# Mutating a minibinder against an Actinoplanes anti-sigma factor antagonist

The target is an anti-sigma factor antagonist from Actinoplanes, or possibly one domain of it.

Target sequence: MRIDTHLVNDGVIRLAVSGELDLGTADLLTDAVGEVLTTARPAEVIIDLAGLSLCDSTGVDALLRARADAAAQAVQLTVINPRGIVRRVLDLTGTLDRLTGVPALL

Starting binder sequence: SSEKEEIKEILRKKMEKHIEKIKDEEEKKRVKEYIKKLSKMNLEEMIAFLLNTPLSKREHLLLKNYIMINTL

Predicted complex (target, then binder):
């Protein structure tokens, strides 16, 4: 799994994730988010899953943990571009809306 | 649906590959025995097993993966 860091604009960092997010690679994601939160102190982190081909339960937990870690620093974290099996896993686990920032309003 | 079953099979195969990569033969054997026990349980029993059994971090994550796959 590879994570590429992009400065989108002042205060917004995008982490482009490619490969597989699972029990063998989940720590790479949480470490990368922690590094960004510590060194860049952004207002927003975007996790871009367009290149992600697999996500297991450890991967789902890592995404939720990353969002919680960002929130603890008052940083908005949003997941974008879940595709194929990854999107379906997030949907079937009931985490898609929470991670993509689509609110359940009413 | 057949899409859900295809996803489960992909995830199952990946979990099995992670189990086979365990270098500690006793841990690998223990994980396989735990999964065999879980396969005979309902969801409430599986959750209780996960909470009440002393597990390493890797064992916990693998068993949690098994439970997720079987509840999709």
């Amino acid at each position: 799994m590879r994570i590429d860091t992009h400065l989108v604009n002042d205060g917004v960092i995008r982490l482009a994730v490619s490969g597989e997010l699972d029990l063998g690679t989940a720590d790479l994601l949480t470490d990368a988010v922690g590094e960004v939160l510590t060194t860049a102190r952004p207002a927003e982190v975007i996790i871009d899953l367009a290149g992600l081909s697999l996500c297991d339960s450890t991967g789902v937990d890592a995404l939720l943990r990353a969002r919680a870690d960002a929130a603890a620093q008052a940083v908005q974290l949003t997941v974008i571009n879940p595709r194929g099996i990854v999107r379906r896993v997030l949907d079937l686990t009931g985490t898609l809306d929470r991670l993509t920032g689509v609110p359940a309003l009413l | 649906s057949s899409e859900k079953e295809e996803i489960k099979e992909i995830l199952r195969k990946k979990m099995e590959k992670h189990i086979e990569k365990i270098k500690d033969e006793e841990e690998k054997k223990r994980v396989k025995e735990y999964i065999k026990k879980l396969s005979k349980m309902n969801l409430e029993e599986m959750i209780a097993f996960l909470l009440n059994t002393p597990l390493s971090k890797r064992e916990h994550l693998l068993l949690k993966n098994y439970i997720m796959i079987n509840t999709l």

All structures and changes in binding described here come from computation, not measurement.

## Trial 1: L62F/N65D

In the starting binder, our first parent sequence, L62 rests against target L23, while N65 hydrogen-bonds to target D56 and S57. Put simply, L62F/N65D is predicted to make the binder stick far less tightly.

No reliable bound structure emerges. Aspartate may be repelled by target D56, but the bulkier phenylalanine could also contribute.

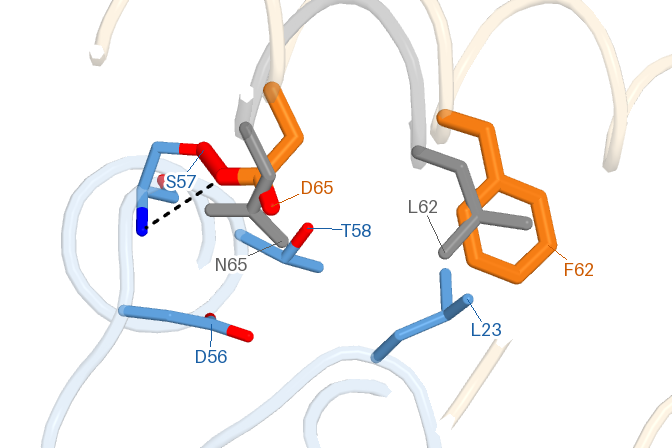
L62F/N65D near target L23, D56 and S57, with old side chains gray, new ones orange and target residues blue. In every panel, a dashed line is a polar contact in that particular model; only those that persist from model to model count as bonds in the text.

## Trial 2: L11N/L72I

Binder L11 touches target D56, and the terminal L72 touches target L92. In a word, the prediction for L11N/L72I is worse, and by a wide margin.

The variant cannot be placed on the target with confidence. Either the smaller, polar asparagine or isoleucine's different branching might disturb packing.

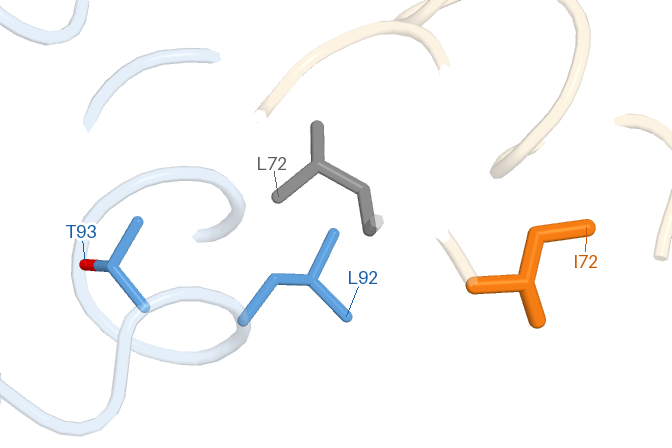
L72I beside target L92 and T93, with the variant laid onto the parent's pose.

## Trial 3: H18Y

Binder H18 hydrogen-bonds to target D22 and leans on target L23. With H18Y in place, the binder is predicted to underperform the parent sequence.

Its new contacts are uncertain. Tyrosine keeps a ring, but its hydroxyl probably reaches too far to reproduce histidine's bond.

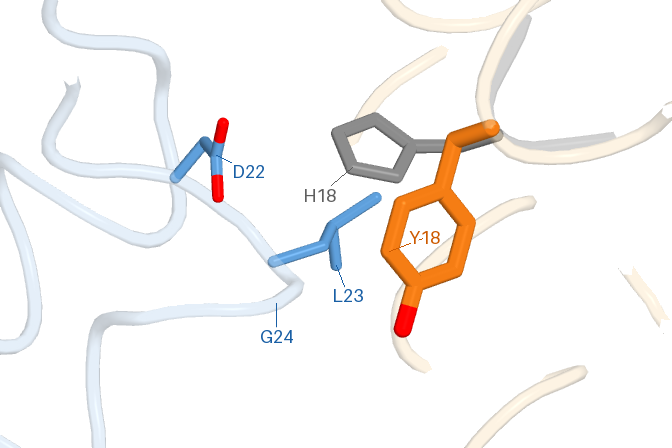
H18Y beside target D22, L23 and G24.

## Trial 4: L61K/K64H

Binder L61 sits against target L23 and T58, and binder K64 forms a salt bridge with target D61. Think of L61K/K64H as a downgrade to predicted binding.

There is no dependable pose to inspect. The pair puts a charge at a hydrophobic contact and probably weakens the salt bridge, and either could be costly.

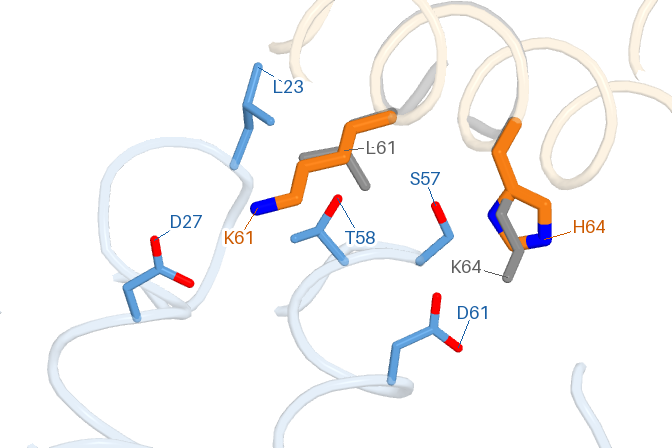
L61K/K64H near target L23, T58 and D61.

## Trial 5: L61F/N65G

These mutations enlarge the leucine facing target L23 and T58 and remove the side chain that bonds to target D56 and S57. L61F/N65G goes down as a large predicted regression from the parent sequence.

The binding geometry is unresolved. Glycine gives up the amide's hydrogen bonds and may loosen the helix, while phenylalanine may crowd its neighbors.

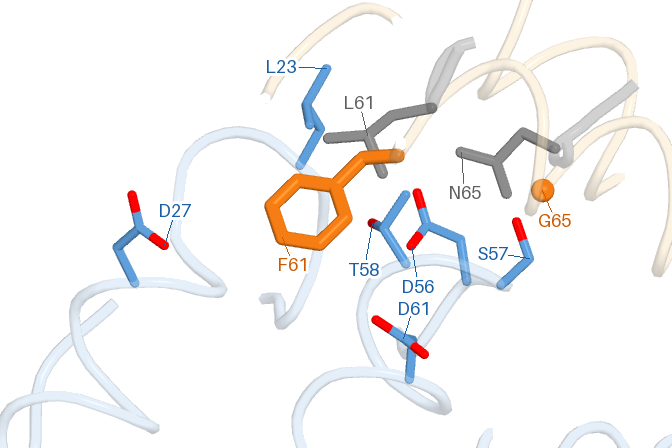
L61F/N65G near target L23, D56, S57 and T58.

## Trial 6: L11F

Here L11, in the binder's first helix and against target D56, changes alone. With L11F, predicted affinity falls steeply.

No convincing complex results. A large, wholly nonpolar ring may fit poorly beside this acidic target loop.

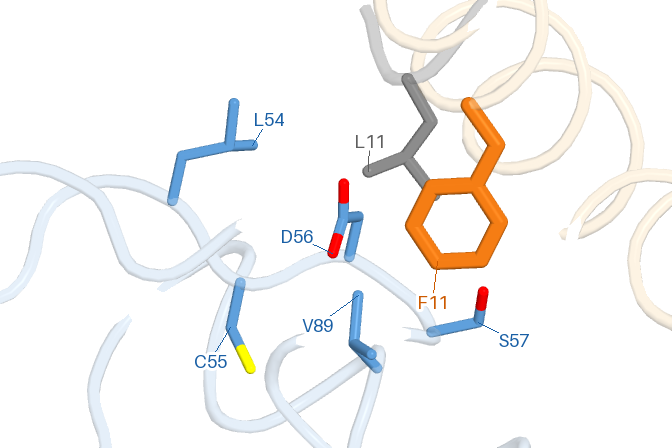
L11F beside target L54, C55 and D56.

## Trial 7: R58N

R58, in the binder's fourth helix, has no consistent contact with the target. Simply put, R58N is expected to make the binder hold on less tightly.

The asparagine only grazes target L23, and the contacts do not explain the loss.

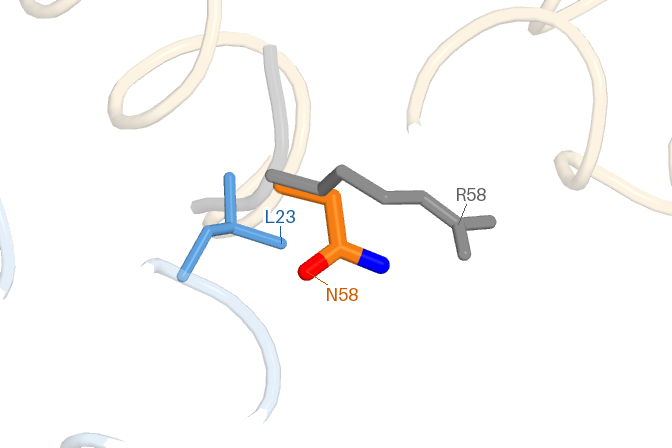
R58N near target L23.

## Trial 8: N65L/L72M

Binder N65 supplies hydrogen bonds to target D56 and S57, while binder L72 meets target L92. The short verdict on N65L/L72M is much worse predicted binding.

The variant's placement is uncertain. Leucine is near asparagine in size but cannot make its side-chain hydrogen bonds, a plausible cause that cannot be separated from L72M.

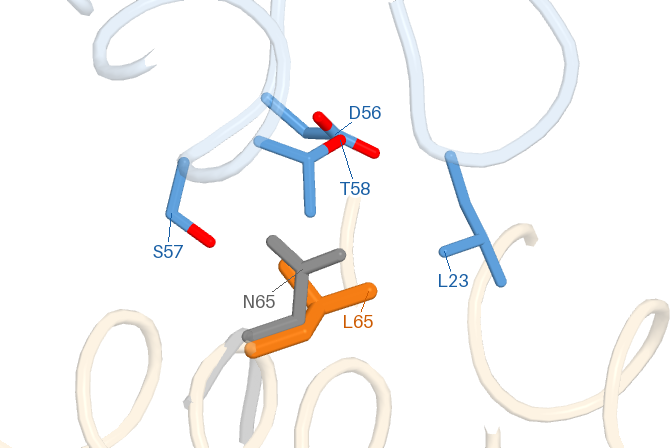
N65L near target D56, S57 and T58.

## Trial 9: L61M

Binder L61, against target L23 and T58, becomes another hydrophobic residue of similar size. Carrying L61M, the binder falls short of the parent sequence in predicted binding.

No trustworthy pose is found. Methionine is unbranched and more flexible, so the result suggests that shape matters here as well as hydrophobicity.

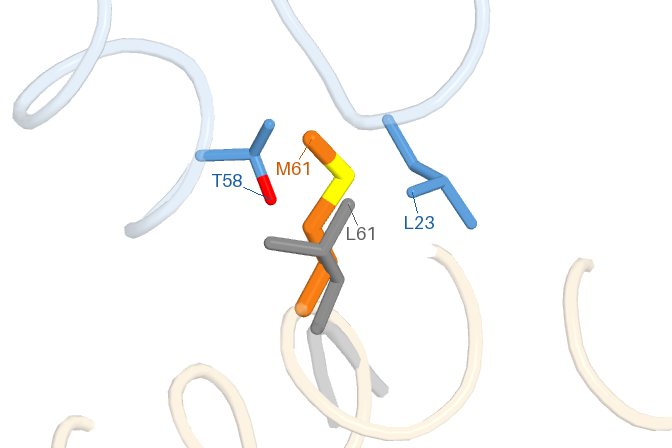
L61M beside target L23 and T58.

## Trial 10: L72R

The binder's last residue, L72, lies against target L92. Consider L72R a major downgrade to computed binding.

The new contacts cannot be assigned, but a long, charged side chain may be unwelcome beside that target leucine.

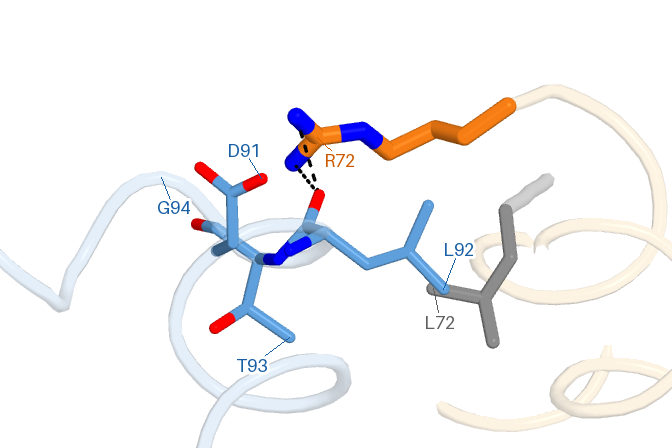
L72R near target D91, L92 and T93.

## Trial 11: L61Y

Tyrosine now replaces the binder leucine that contacts target L23 and T58. L61Y registers as a large step back from the parent sequence in predicted binding.

The model settles on no clear arrangement. A rigid ring with a polar tip probably cannot use the space as leucine does.

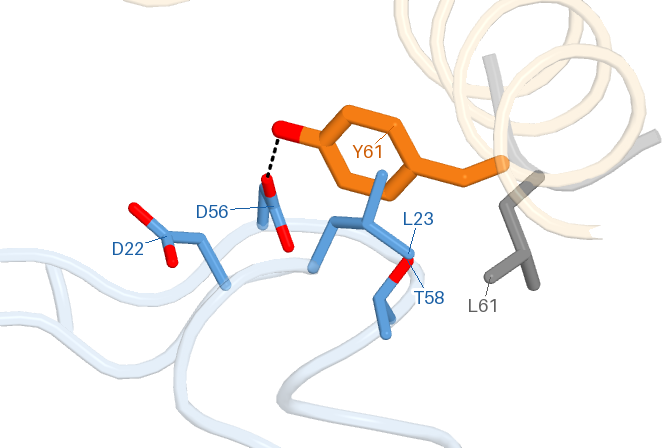
L61Y near target D22, L23 and T58.

## Trial 12: L61W

The same leucine, next to target L23 and T58, becomes tryptophan. When L61W is made, modelled affinity drops sharply.

Again the pose is uncertain. Methionine, tyrosine and tryptophan all lose on their own, the rings by more, which suggests a snug site suited to leucine.

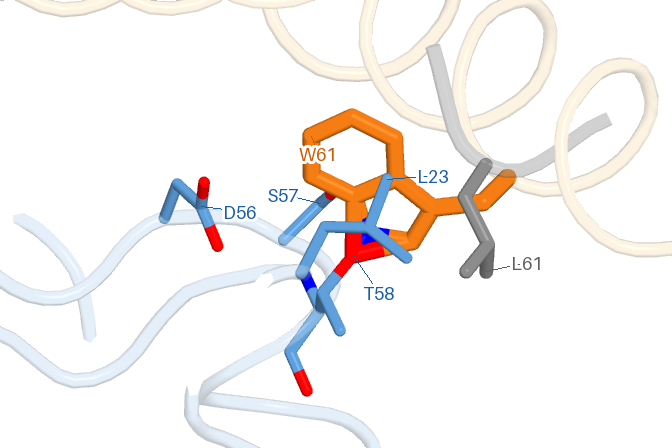
L61W near target L23, D56 and T58.

## Trial 13: E3D/M68W

Binder E3 lies along target R88 and forms a salt bridge with it, while binder M68 touches target D56, S57 and T93. Put simply, E3D/M68W is predicted to make the binder stick more tightly, and this variant becomes the parent sequence.

D3 keeps the salt bridge, though not the packing. W68 retains methionine's partners and also reaches target V89. Elsewhere, binder L61 loses touch with target T58, binder L72 leaves target L92, and binder N65 loses its hydrogen bond to target D56. Tryptophan's broader hydrophobic surface may outweigh these losses, but neither mutation is tested alone.

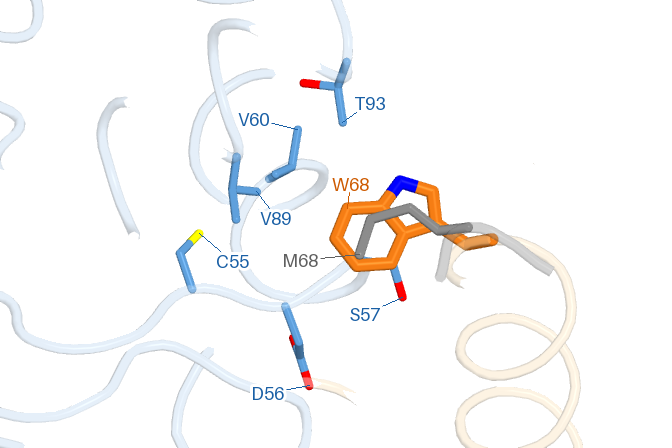
M68W among target D56, S57, V89 and T93.

## Trial 14: D3H/L11M

In the new parent sequence, D3 pairs with target R88 and L11 still touches target D56. Summed up in a word, the prediction for D3H/L11M is worse.

M11 adds contacts with target L54 and I85, but H3 merely brushes R88, and binder K4 loses contact with target L92. The missing salt bridge may cost more than the added packing returns.

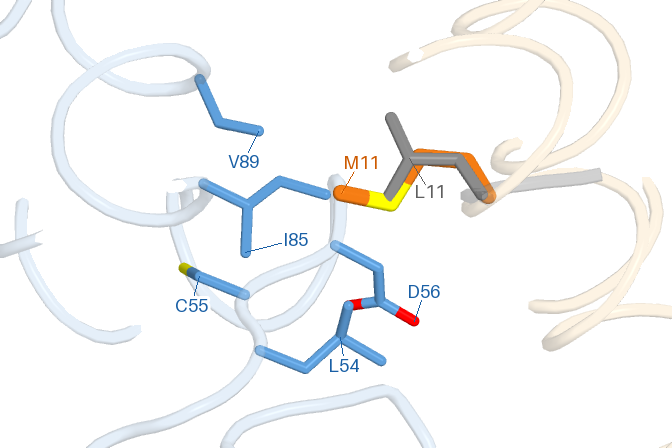
L11M near target L54, D56 and I85.

## Trial 15: N65F

Binder N65 now rests on target D56 and hydrogen-bonds to both the side chain and backbone of target S57. With N65F in place, the binder is predicted to trail the parent sequence badly.

No credible pose emerges. Every variant replacing N65 has fared poorly, and this single mutation supports the inference that the site needs a small, neutral hydrogen-bonding group.

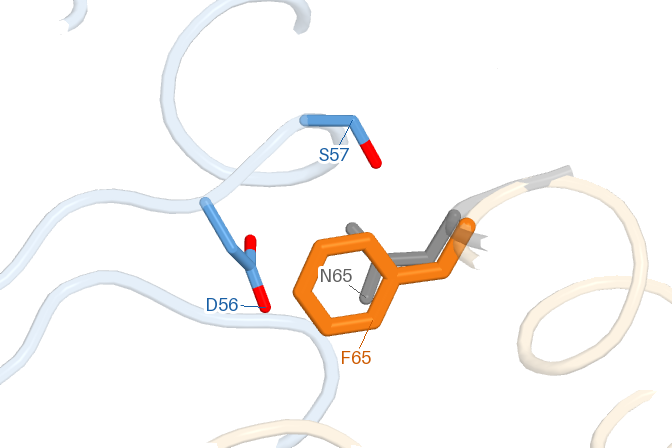
N65F beside target D56 and S57.

## Trial 16: L11H

Binder L11, whose contact is target D56, becomes histidine. Think of L11H as an upgrade to predicted binding, and it is carried into the parent sequence.

H11 nestles against target L54, D56 and I85 and hydrogen-bonds to the backbone of target C55. Its compact, polar ring plausibly combines packing with a bond that phenylalanine cannot make and methionine does not show. Asparagine is polar too, but may lack the reach or surface.

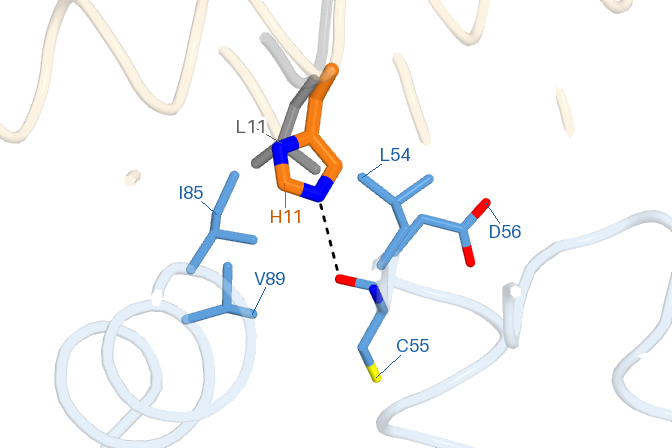
L11H among target L54, C55, D56 and I85.

## Trial 17: H18Y/W68N

Binder H18 engages target D22 and L23, while binder W68 covers target D56, S57, V89 and T93. With H18Y/W68N, predicted affinity plunges, so the parent sequence stands.

The bound arrangement is unclear. H18Y is already unfavorable alone in the starting binder, and shrinking W68 probably sacrifices hydrophobic packing as well.

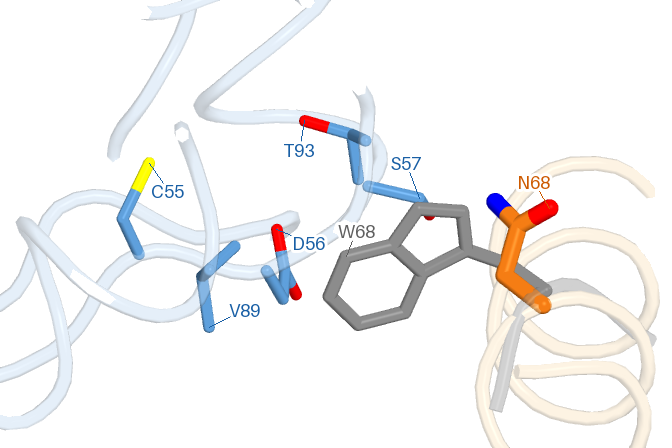
W68N near target D56, S57, V89 and T93, with the variant laid onto the parent's pose.

## The final design and what this target wants

The best design is E3D/L11H/M68W. It is predicted to bind far better than the starting binder, with a confidently modelled interface.

Final binder sequence: SSDKEEIKEIHRKKMEKHIEKIKDEEEKKRVKEYIKKLSKMNLEEMIAFLLNTPLSKREHLLLKNYIWINTL

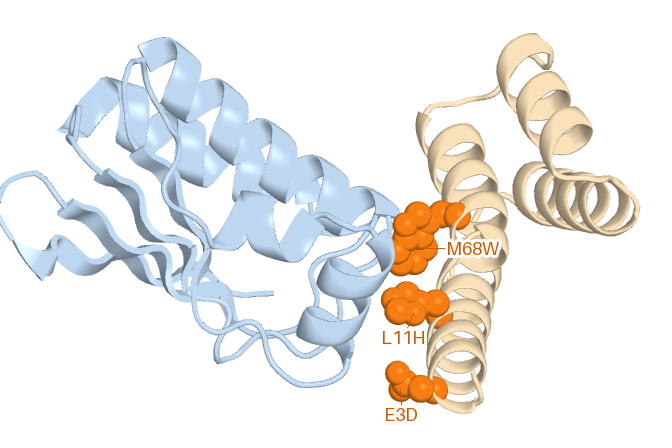
The final complex, with the target pale blue, the binder pale orange and the mutated side chains as orange spheres.

The predictions favor compact hydrogen-bonding side chains facing target residues 54 to 57: histidine at binder position 11 for the C55 backbone, and asparagine at 65 for S57. Histidine at binder position 18 likewise suits target D22.

Around these, they favor hydrophobic groups matched to the available space. Binder L61 and L62 meet target L23, and binder I7 and I10 cover target I85. Position 68 accommodates a tryptophan reaching target V89, although its predicted benefit is seen only together with E3D.

Complementary charges complete the modelled interface, with binder D3, K14, K57 and K64 pairing with target R88, E20, D27 and D61, respectively. The predictions argue for keeping these pairs and R58, and against replacing L61 or N65, or placing phenylalanine at 11, tyrosine at 18 or arginine at 72.